# An antibody Fv against the ribosome maturation protein SBDS

SBDS target sequence: PCCSQALEVIRQLKESMEIQRAHMRLRLVLPAKEAKRLKEKLKPLLQVVESEDFDEELEMVVLVDPGCFREIDELIRCETKGRGSLEVLNLKDVEEGEEKF

Starting Fv: VH: DVQLQESGPSLVKPSQTLSLTCSVTGDSVTRGRWSWIRKFPGNRLEYMGYVDYKGDPYYNPSLKSRISITRDTSKNQYYLDLNSVTTEDTATYYCANLRRNYWGQGTLVTVSA VL: DIVLTQSPATLSVTPGNSVSLSCRASQSVKSVLHWYQQKSHESPRLLIKYADVLESGIPSRFRGRGRGTRFRLSINSVETEDFGMYFCQQSSSLPYTFGGGTKLEIK

The two are predicted to dock like this:
């Protein structure tokens, strides 16, 4: 009974944590000169790369842990000397396909 | 404000080359991919290709032997040449930069004898 | 080529009601799918980019959702200026492709 109750509480916490696993969806625009190197440095900070399009600039749309936002922002500003940009698009759950309206 | 304006003939005879110009003001044709897109009667849209920031083209394989997209950076223009046209090439032609959400107003080109 | 199949082909609605338009991709485009509105004699107007991001200047009654191969565009409380053609467009792989369109018309 006691172990059974503990397991149910753990299950409820996991469901709650999954609902709260929203990530920040960011649009990154990185100058061509720094793009390759910066992409490698950013890679461990990115959860999902939704798109990557290299033109005169590298544009990426990514999902990241909100806790990584400041580090990503600082890395981009420092490595591109302010020429790169970062735009917060929205919050999105990783691996979920459809939102209810 | 950025404007894209298509210009060229509105009537082209079969087997000839359809040639269009996109004049860009407010931004440089060296910034990104500059595309041609056409809309057939019946509301079907087809992506034709682009010329990119380096001046290198991409062509939809459906058109590759007939299409040429080029640019002139001194005039800030880019061009479409579509060879050996038939009546099936009748469409409204748009110049566009999709990433920057720039669209021209479109120009109807009719291919008819 | 990635084929985008839109349904229905025509959707009749009374102003004030809400509608939902469907776009299905023949293979995953992840979230790199965009929605355009096109009225007669106008160029396409971008409404939604990257599946669910509202373009600046577009009314909030437009809403996108979806990922992978299935996408929807919703319009809450349709207004008279909303009638026209709607196209989905993918930029995940070249050649970029468009859906066949959904005509939204007054009932």
């Amino acid at each position: 009974p006691c172990c059974s109750q503990a397991l149910e509480v753990i299950r409820q916490l996991k469901e709650s944590m999954e609902i709260q696993r929203a990530h920040m969806r960011l649009r990154l625009v990185l100058p061509a000169k720094e793009a390759k190197r910066l992409k490698e440095k950013l890679k461990p900070l990115l959860q999902v790369v939704e798109s990557e399009d290299f033109d005169e600039e590298l544009e990426m749309v990514v999902l990241v842990d909100p806790g990584c936002f400041r580090e990503i922002d600082e890395l981009i500003r420092c490595e591109t000397k302010g020429r790169g940009s970062l735009e917060v698009l929205n919050l999105k759950d990783v691996e979920e396909g459809e939102e209810k309206f | 404000d950025v404007q894209l304006q298509e210009s060229g003939p509105s009537l082209v005879k079969p087997s000839q080359t359809l040639s269009l110009t996109c004049s860009v003001t407010g931004d440089s044709v060296t910034r990104g991919r500059w595309s041609w897109i056409r809309k057939f009667p019946g509301n079907r849209l087809e992506y034709m290709g682009y010329v990119d920031y380096k001046g290198d083209p991409y062509y939809n394989p459906s058109l590759k032997s007939r299409i040429s997209i080029t640019r002139d950076t001194s005039k800030n223009q880019y061009y479409l040449d579509l060879n050996s046209v038939t009546t099936e090439d009748t469409a409204t032609y748009y110049c566009a930069n999709l990433r920057r959400n720039y669209w021209g107003q479109g120009t109807l080109v009719t291919v008819s004898a | 080529d990635i084929v985008l199949t839109q349904s229905p082909a025509t959707l009749s609605v009374t102003p004030g009601n809400s509608v939902s338009l469907s776009c299905r991709a023949s293979q995953s485009v992840k979230s790199v799918l965009h929605w355009y509105q096109q009225k007669s004699h106008e160029s396409p107007r971008l409404l939604i980019k990257y599946a669910d991001v509202l373009e600046s200047g577009i009314p909030s009654r437009f809403r996108g959702r979806g990922r992978g191969t299935r996408f929807r565009l919703s319009i809450n409380s349709v207004e008279t200026e909303d009638f026209g053609m709607y196209f989905c467009q993918q930029s995940s792989s070249l050649p970029y492709t468009f859906g066949g369109g959904t005509k939204l018309e007054i009932k």

The site comprised SBDS strands bearing Arg25, Arg27, Glu59 and Val61, and an acidic loop running from Asp55 to Glu57. Numbering is sequential along each chain, and antibody residues are marked VH or VL. All structures and binding effects here are model predictions, not experimental findings.

## The acidic loop and adjoining strands

The first design put alanine in place of VH Tyr53, a CDR-H2 residue that lay against SBDS Asp55 and Glu56 and hydrogen-bonded to the Asp55 backbone. Predicted affinity declined from the parent sequence, the best design so far. No reliable pose emerged; a methyl group presumably could not cover the loop as the ring had.

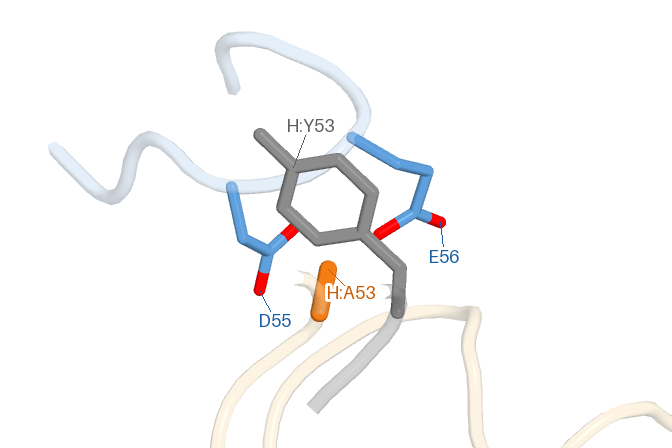
Alanine (orange) in place of VH Tyr53 (gray), with SBDS Asp55 and Glu56 (blue). Each close-up shows one of several predicted models, with close polar atoms joined by dashes; the text follows the consensus of the predictions, so the two can differ.

Isoleucine went in place of VH Arg33 in CDR-H1, which formed a salt bridge with SBDS Asp53 and hydrogen bonds with Phe54 and Asp55. Modelled target engagement was reduced. The pose was uncertain, but losing a positive charge beside these carboxylates was a likely cause.

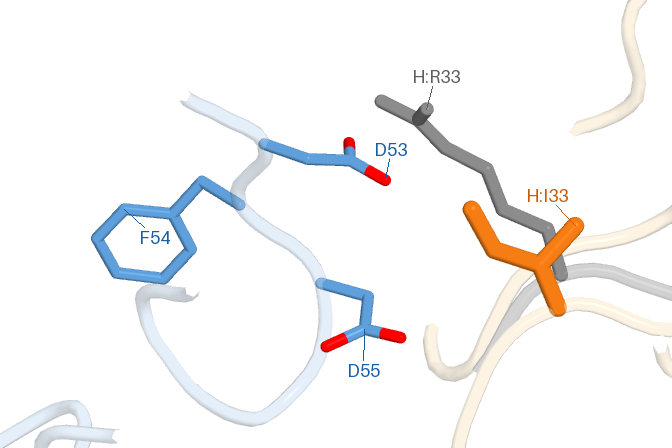
Isoleucine in place of VH Arg33, with SBDS Asp53, Phe54 and Asp55.

Next came lysine in place of VH Gly32, threonine in place of VH Tyr53 and lysine in place of VL Tyr50. The glycine's backbone had hydrogen-bonded to SBDS Glu56, while VL Tyr50 in CDR-L2 touched Arg25, Glu59 and Val61. Predicted binding was severely impaired. Without a dependable pose, the loss could not be assigned to any one substitution.

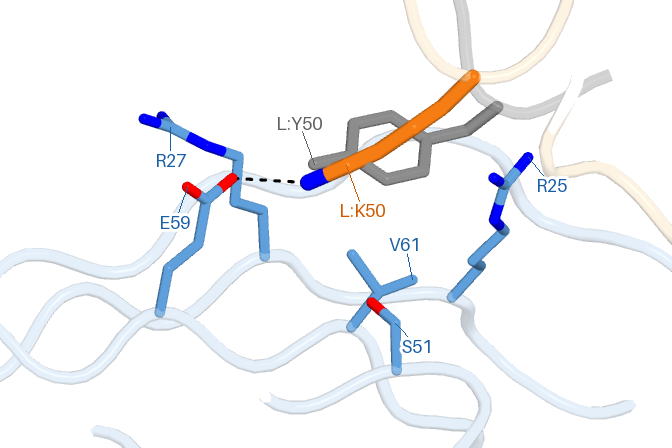
Lysine in place of VL Tyr50, with SBDS Arg25, Arg27, Ser51, Glu59 and Val61.

Histidine was tried in place of VH Gly32, the CDR-H1 backbone partner of SBDS Glu56. The computed interaction was about as strong as that of the parent sequence, which stayed. The histidine only grazed Asp55 and Glu56. VH Arg31 gained contact with Glu56 while VH Arg100 lost its salt bridge there, so the changes may have cancelled.

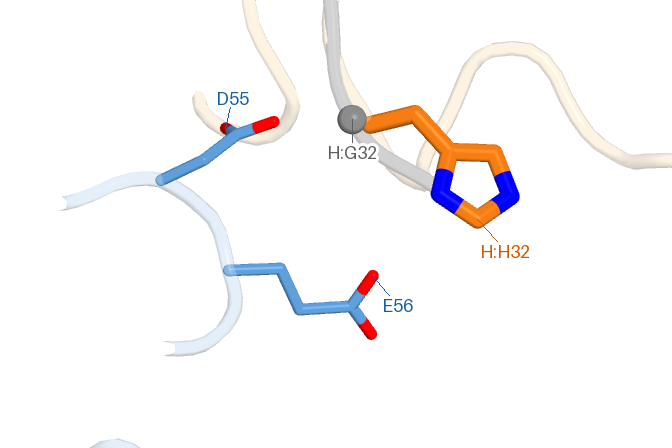
Histidine in place of VH Gly32, with SBDS Asp55 and Glu56.

Phenylalanine in place of the same VH Gly32 was predicted to bind better, and this became the parent sequence. It kept the backbone hydrogen bond to SBDS Glu56 and rested against Asp55 and Glu56, although VH Tyr53 lost its hydrogen bond and VH Arg100 its Glu56 salt bridge. Closer packing than histidine achieved probably explained the gain.

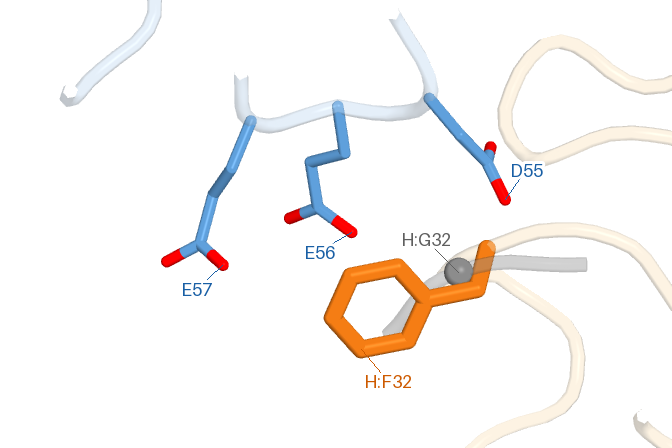
Phenylalanine in place of VH Gly32, with SBDS Asp55, Glu56 and Glu57.

## CDR-L1 and CDR-L2

One design combined histidine in place of VL Lys30, isoleucine in place of VL Val32 and serine in place of VL Asp52. The lysine had touched SBDS Val49 and Glu50, the valine Ser51, and the aspartate Arg25, Asn90 and Lys92. My read of the prediction was a gain in affinity, and all three were carried forward. VL His30 stayed against Glu50, VL Ile32 reached Val61 as well as Ser51, and VL Ser31 gained a hydrogen bond to Arg25. VL Ser52 gave up the aspartate's salt bridges, which better packing nearby may have outweighed.

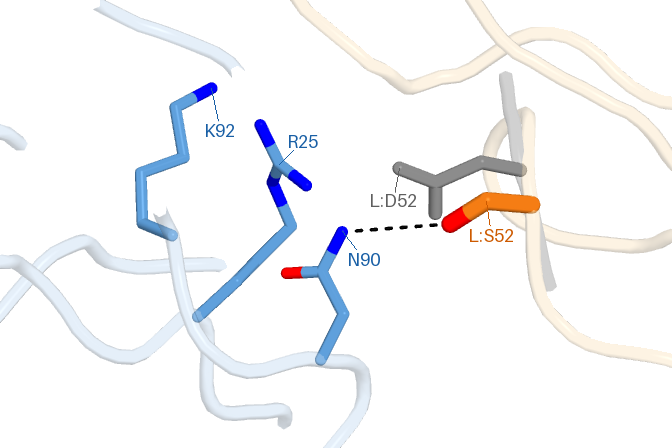
Serine in place of VL Asp52, with SBDS Arg25, Asn90 and Lys92.

## Across the VH and VL contacts

Arginine went in place of VH Tyr53, which now lay against SBDS Phe54, Asp55 and Glu56. Predicted affinity fell far below the parent sequence, and the complex could not be placed reliably. Despite the acidic surroundings, positive charge apparently could not replace the ring's packing.

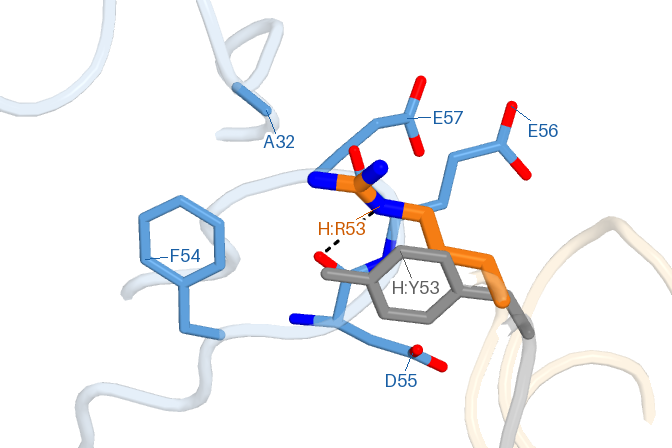
Arginine in place of VH Tyr53, with SBDS Ala32, Phe54, Asp55, Glu56 and Glu57.

The next design had valine in place of VH Tyr53, asparagine in place of VH Arg99 and methionine in place of VL Tyr50. VH Arg99 in CDR-H3 had paired with SBDS Glu57; VL Tyr50 had hydrogen-bonded to Arg27 and Glu59 and leaned on Val61 and Leu89. Modelled engagement was greatly reduced, with no settled pose. Removing both rings and a salt bridge together probably cost too much.

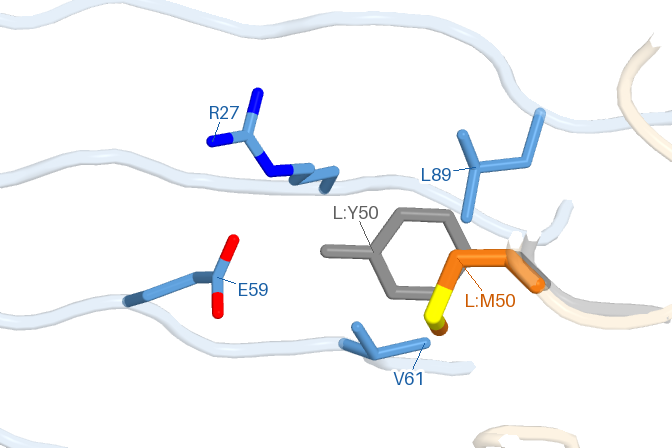
Methionine in place of VL Tyr50, laid onto the earlier pose, with SBDS Arg27, Glu59, Val61 and Leu89.

Asparagine in place of VH Arg33 came with serine in place of VL His30 and aspartate in place of VL Tyr50. The arginine had bridged SBDS Asp53 and Asp55, the histidine touched Glu50, and the tyrosine spanned the strands. Predicted binding was badly impaired. The pose was unresolved, though lost salt bridges and a new carboxylate near Glu59 were plausible causes.

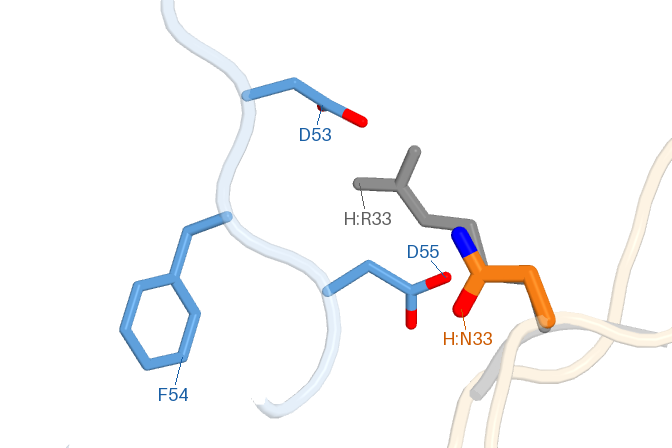
Asparagine in place of VH Arg33, laid onto the earlier pose, with SBDS Asp53, Phe54 and Asp55.

Glycine went in place of VL Ser31, glutamate in place of VL Ile32 and aspartate in place of VL Tyr96. The serine had hydrogen-bonded to SBDS Arg25 and Glu50, the isoleucine touched Ser51 and Val61, and the CDR-L3 tyrosine had no steady partner. The computed interaction was much weaker, and its geometry uncertain. Lost hydrogen bonds or a charge against Val61 could have contributed.

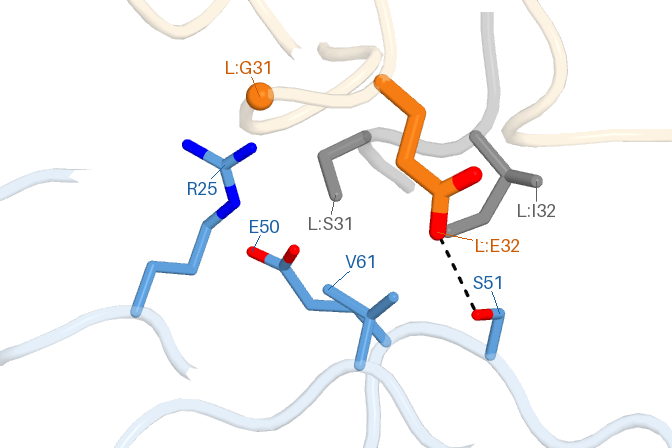
Glutamate in place of VL Ile32 and glycine in place of VL Ser31, with SBDS Arg25, Glu50, Ser51 and Val61.

Tryptophan in place of VH Tyr53, on the acidic loop, was paired with leucine in place of VL Tyr50, on the strands. This design was predicted to bind worse. Both kept their packing partners, but leucine could not hydrogen-bond to SBDS Arg27 and Glu59. Salt bridges from VH Arg33 to Asp55 and VL Lys49 to Glu87 also disappeared, suggesting that packing alone was insufficient.

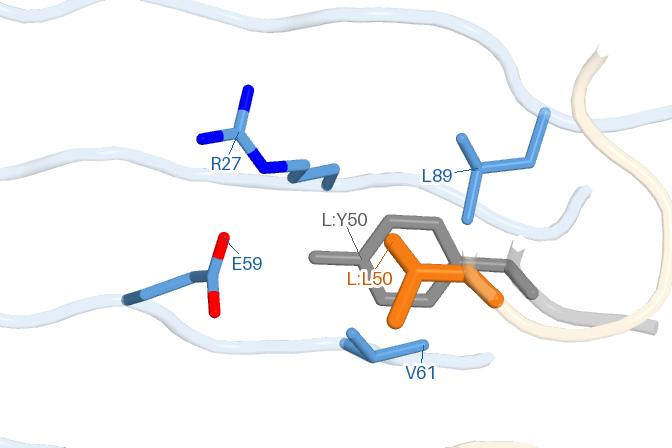
Leucine in place of VL Tyr50, with SBDS Arg27, Glu59, Val61 and Leu89.

Alanine went in place of VH Arg33, partner to SBDS Asp53 and Asp55, and valine in place of VL Tyr50, partner to Arg27 and Glu59. I read the prediction as a large loss in affinity. No trustworthy pose was found; presumably these short, nonpolar side chains left polar contacts unmade on both sides.

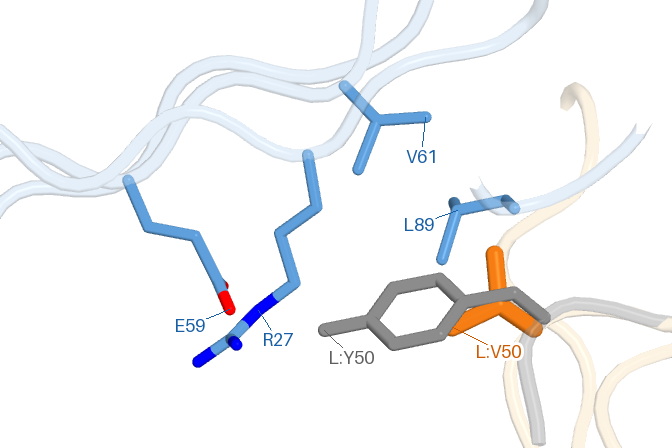
Valine in place of VL Tyr50, laid onto the earlier pose, with SBDS Arg27, Glu59, Val61 and Leu89.

## In and around the contact loops

Glutamine in place of VH Asn101 in CDR-H3 accompanied leucine in place of VL Glu55 in CDR-L2; neither original residue touched SBDS steadily. Predicted affinity improved, and both entered the parent sequence. The new residues made no steady contact either, and VL Lys49 came near the like-charged SBDS Arg27, so the contacts did not explain the gain.

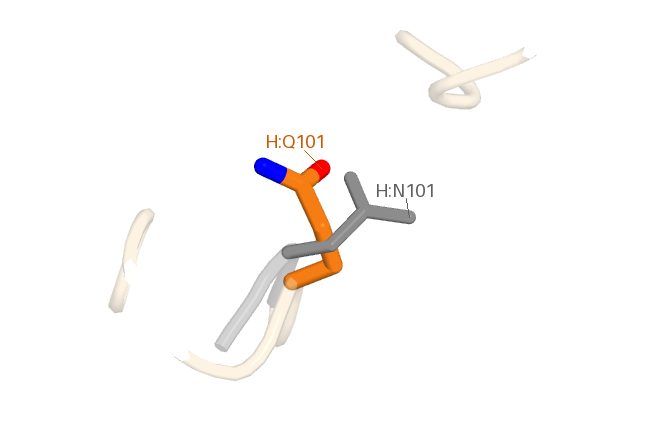
Glutamine in place of VH Asn101, with no SBDS residue close enough to draw.

Valine was restored in place of VL Ile32, which sat against SBDS Ser51 and Val61. Modelled engagement was reduced, so isoleucine stayed. Valine merely brushed Ser51 and missed Val61, suggesting that isoleucine's extra carbon had contributed to the earlier three-substitution gain.

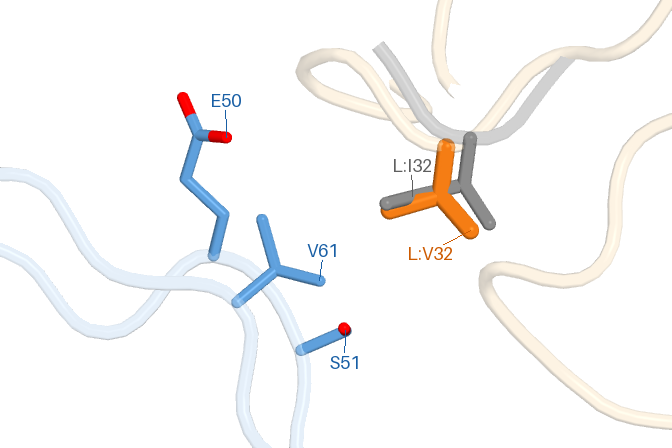
Valine in place of VL Ile32, with SBDS Glu50, Ser51 and Val61.

Serine went in place of VH Asp56, a CDR-H2 residue without steady target contact. Predicted binding was essentially unchanged, and the parent sequence stayed. Serine also found no partner, which probably explained the indifference.

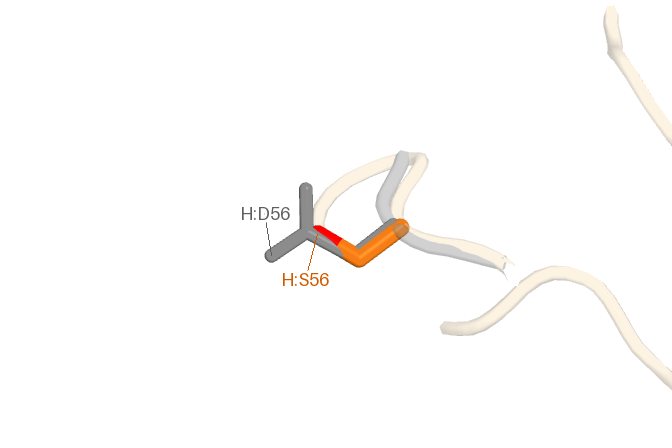
Serine in place of VH Asp56, with no SBDS residue close enough to draw.

## The whole interface

The best design carried VH Phe32 and Gln101 with VL His30, Ile32, Ser52 and Leu55. It was predicted to bind far better than the start, with moderate confidence in its interface.

Final Fv: VH: DVQLQESGPSLVKPSQTLSLTCSVTGDSVTRFRWSWIRKFPGNRLEYMGYVDYKGDPYYNPSLKSRISITRDTSKNQYYLDLNSVTTEDTATYYCANLRRQYWGQGTLVTVSA VL: DIVLTQSPATLSVTPGNSVSLSCRASQSVHSILHWYQQKSHESPRLLIKYASVLLSGIPSRFRGRGRGTRFRLSINSVETEDFGMYFCQQSSSLPYTFGGGTKLEIK

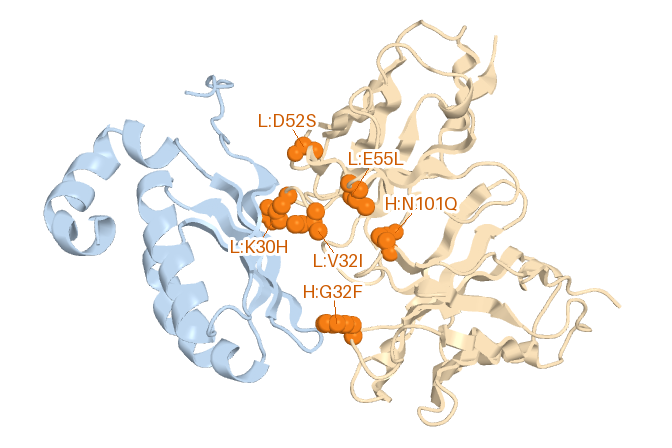
The final complex, with SBDS pale blue, the Fv pale orange and side chains differing from the start as orange spheres.

On the acidic SBDS loop, the predictions favored aromatic packing from VH Phe32 and Tyr53, with VH Arg33 bridging Asp53 and Asp55. On the strands, they favored a nonpolar side chain long enough to reach Val61, VL Ile32, beside the hydrogen bonds of VL Ser31 and Tyr50. That tyrosine combined packing with bonds to Arg27 and Glu59, though neither it nor the serine was changed alone. The predictions argued against removing VH Arg33, shortening VL Ile32, or trading the VH Tyr53 ring for a small or positively charged side chain.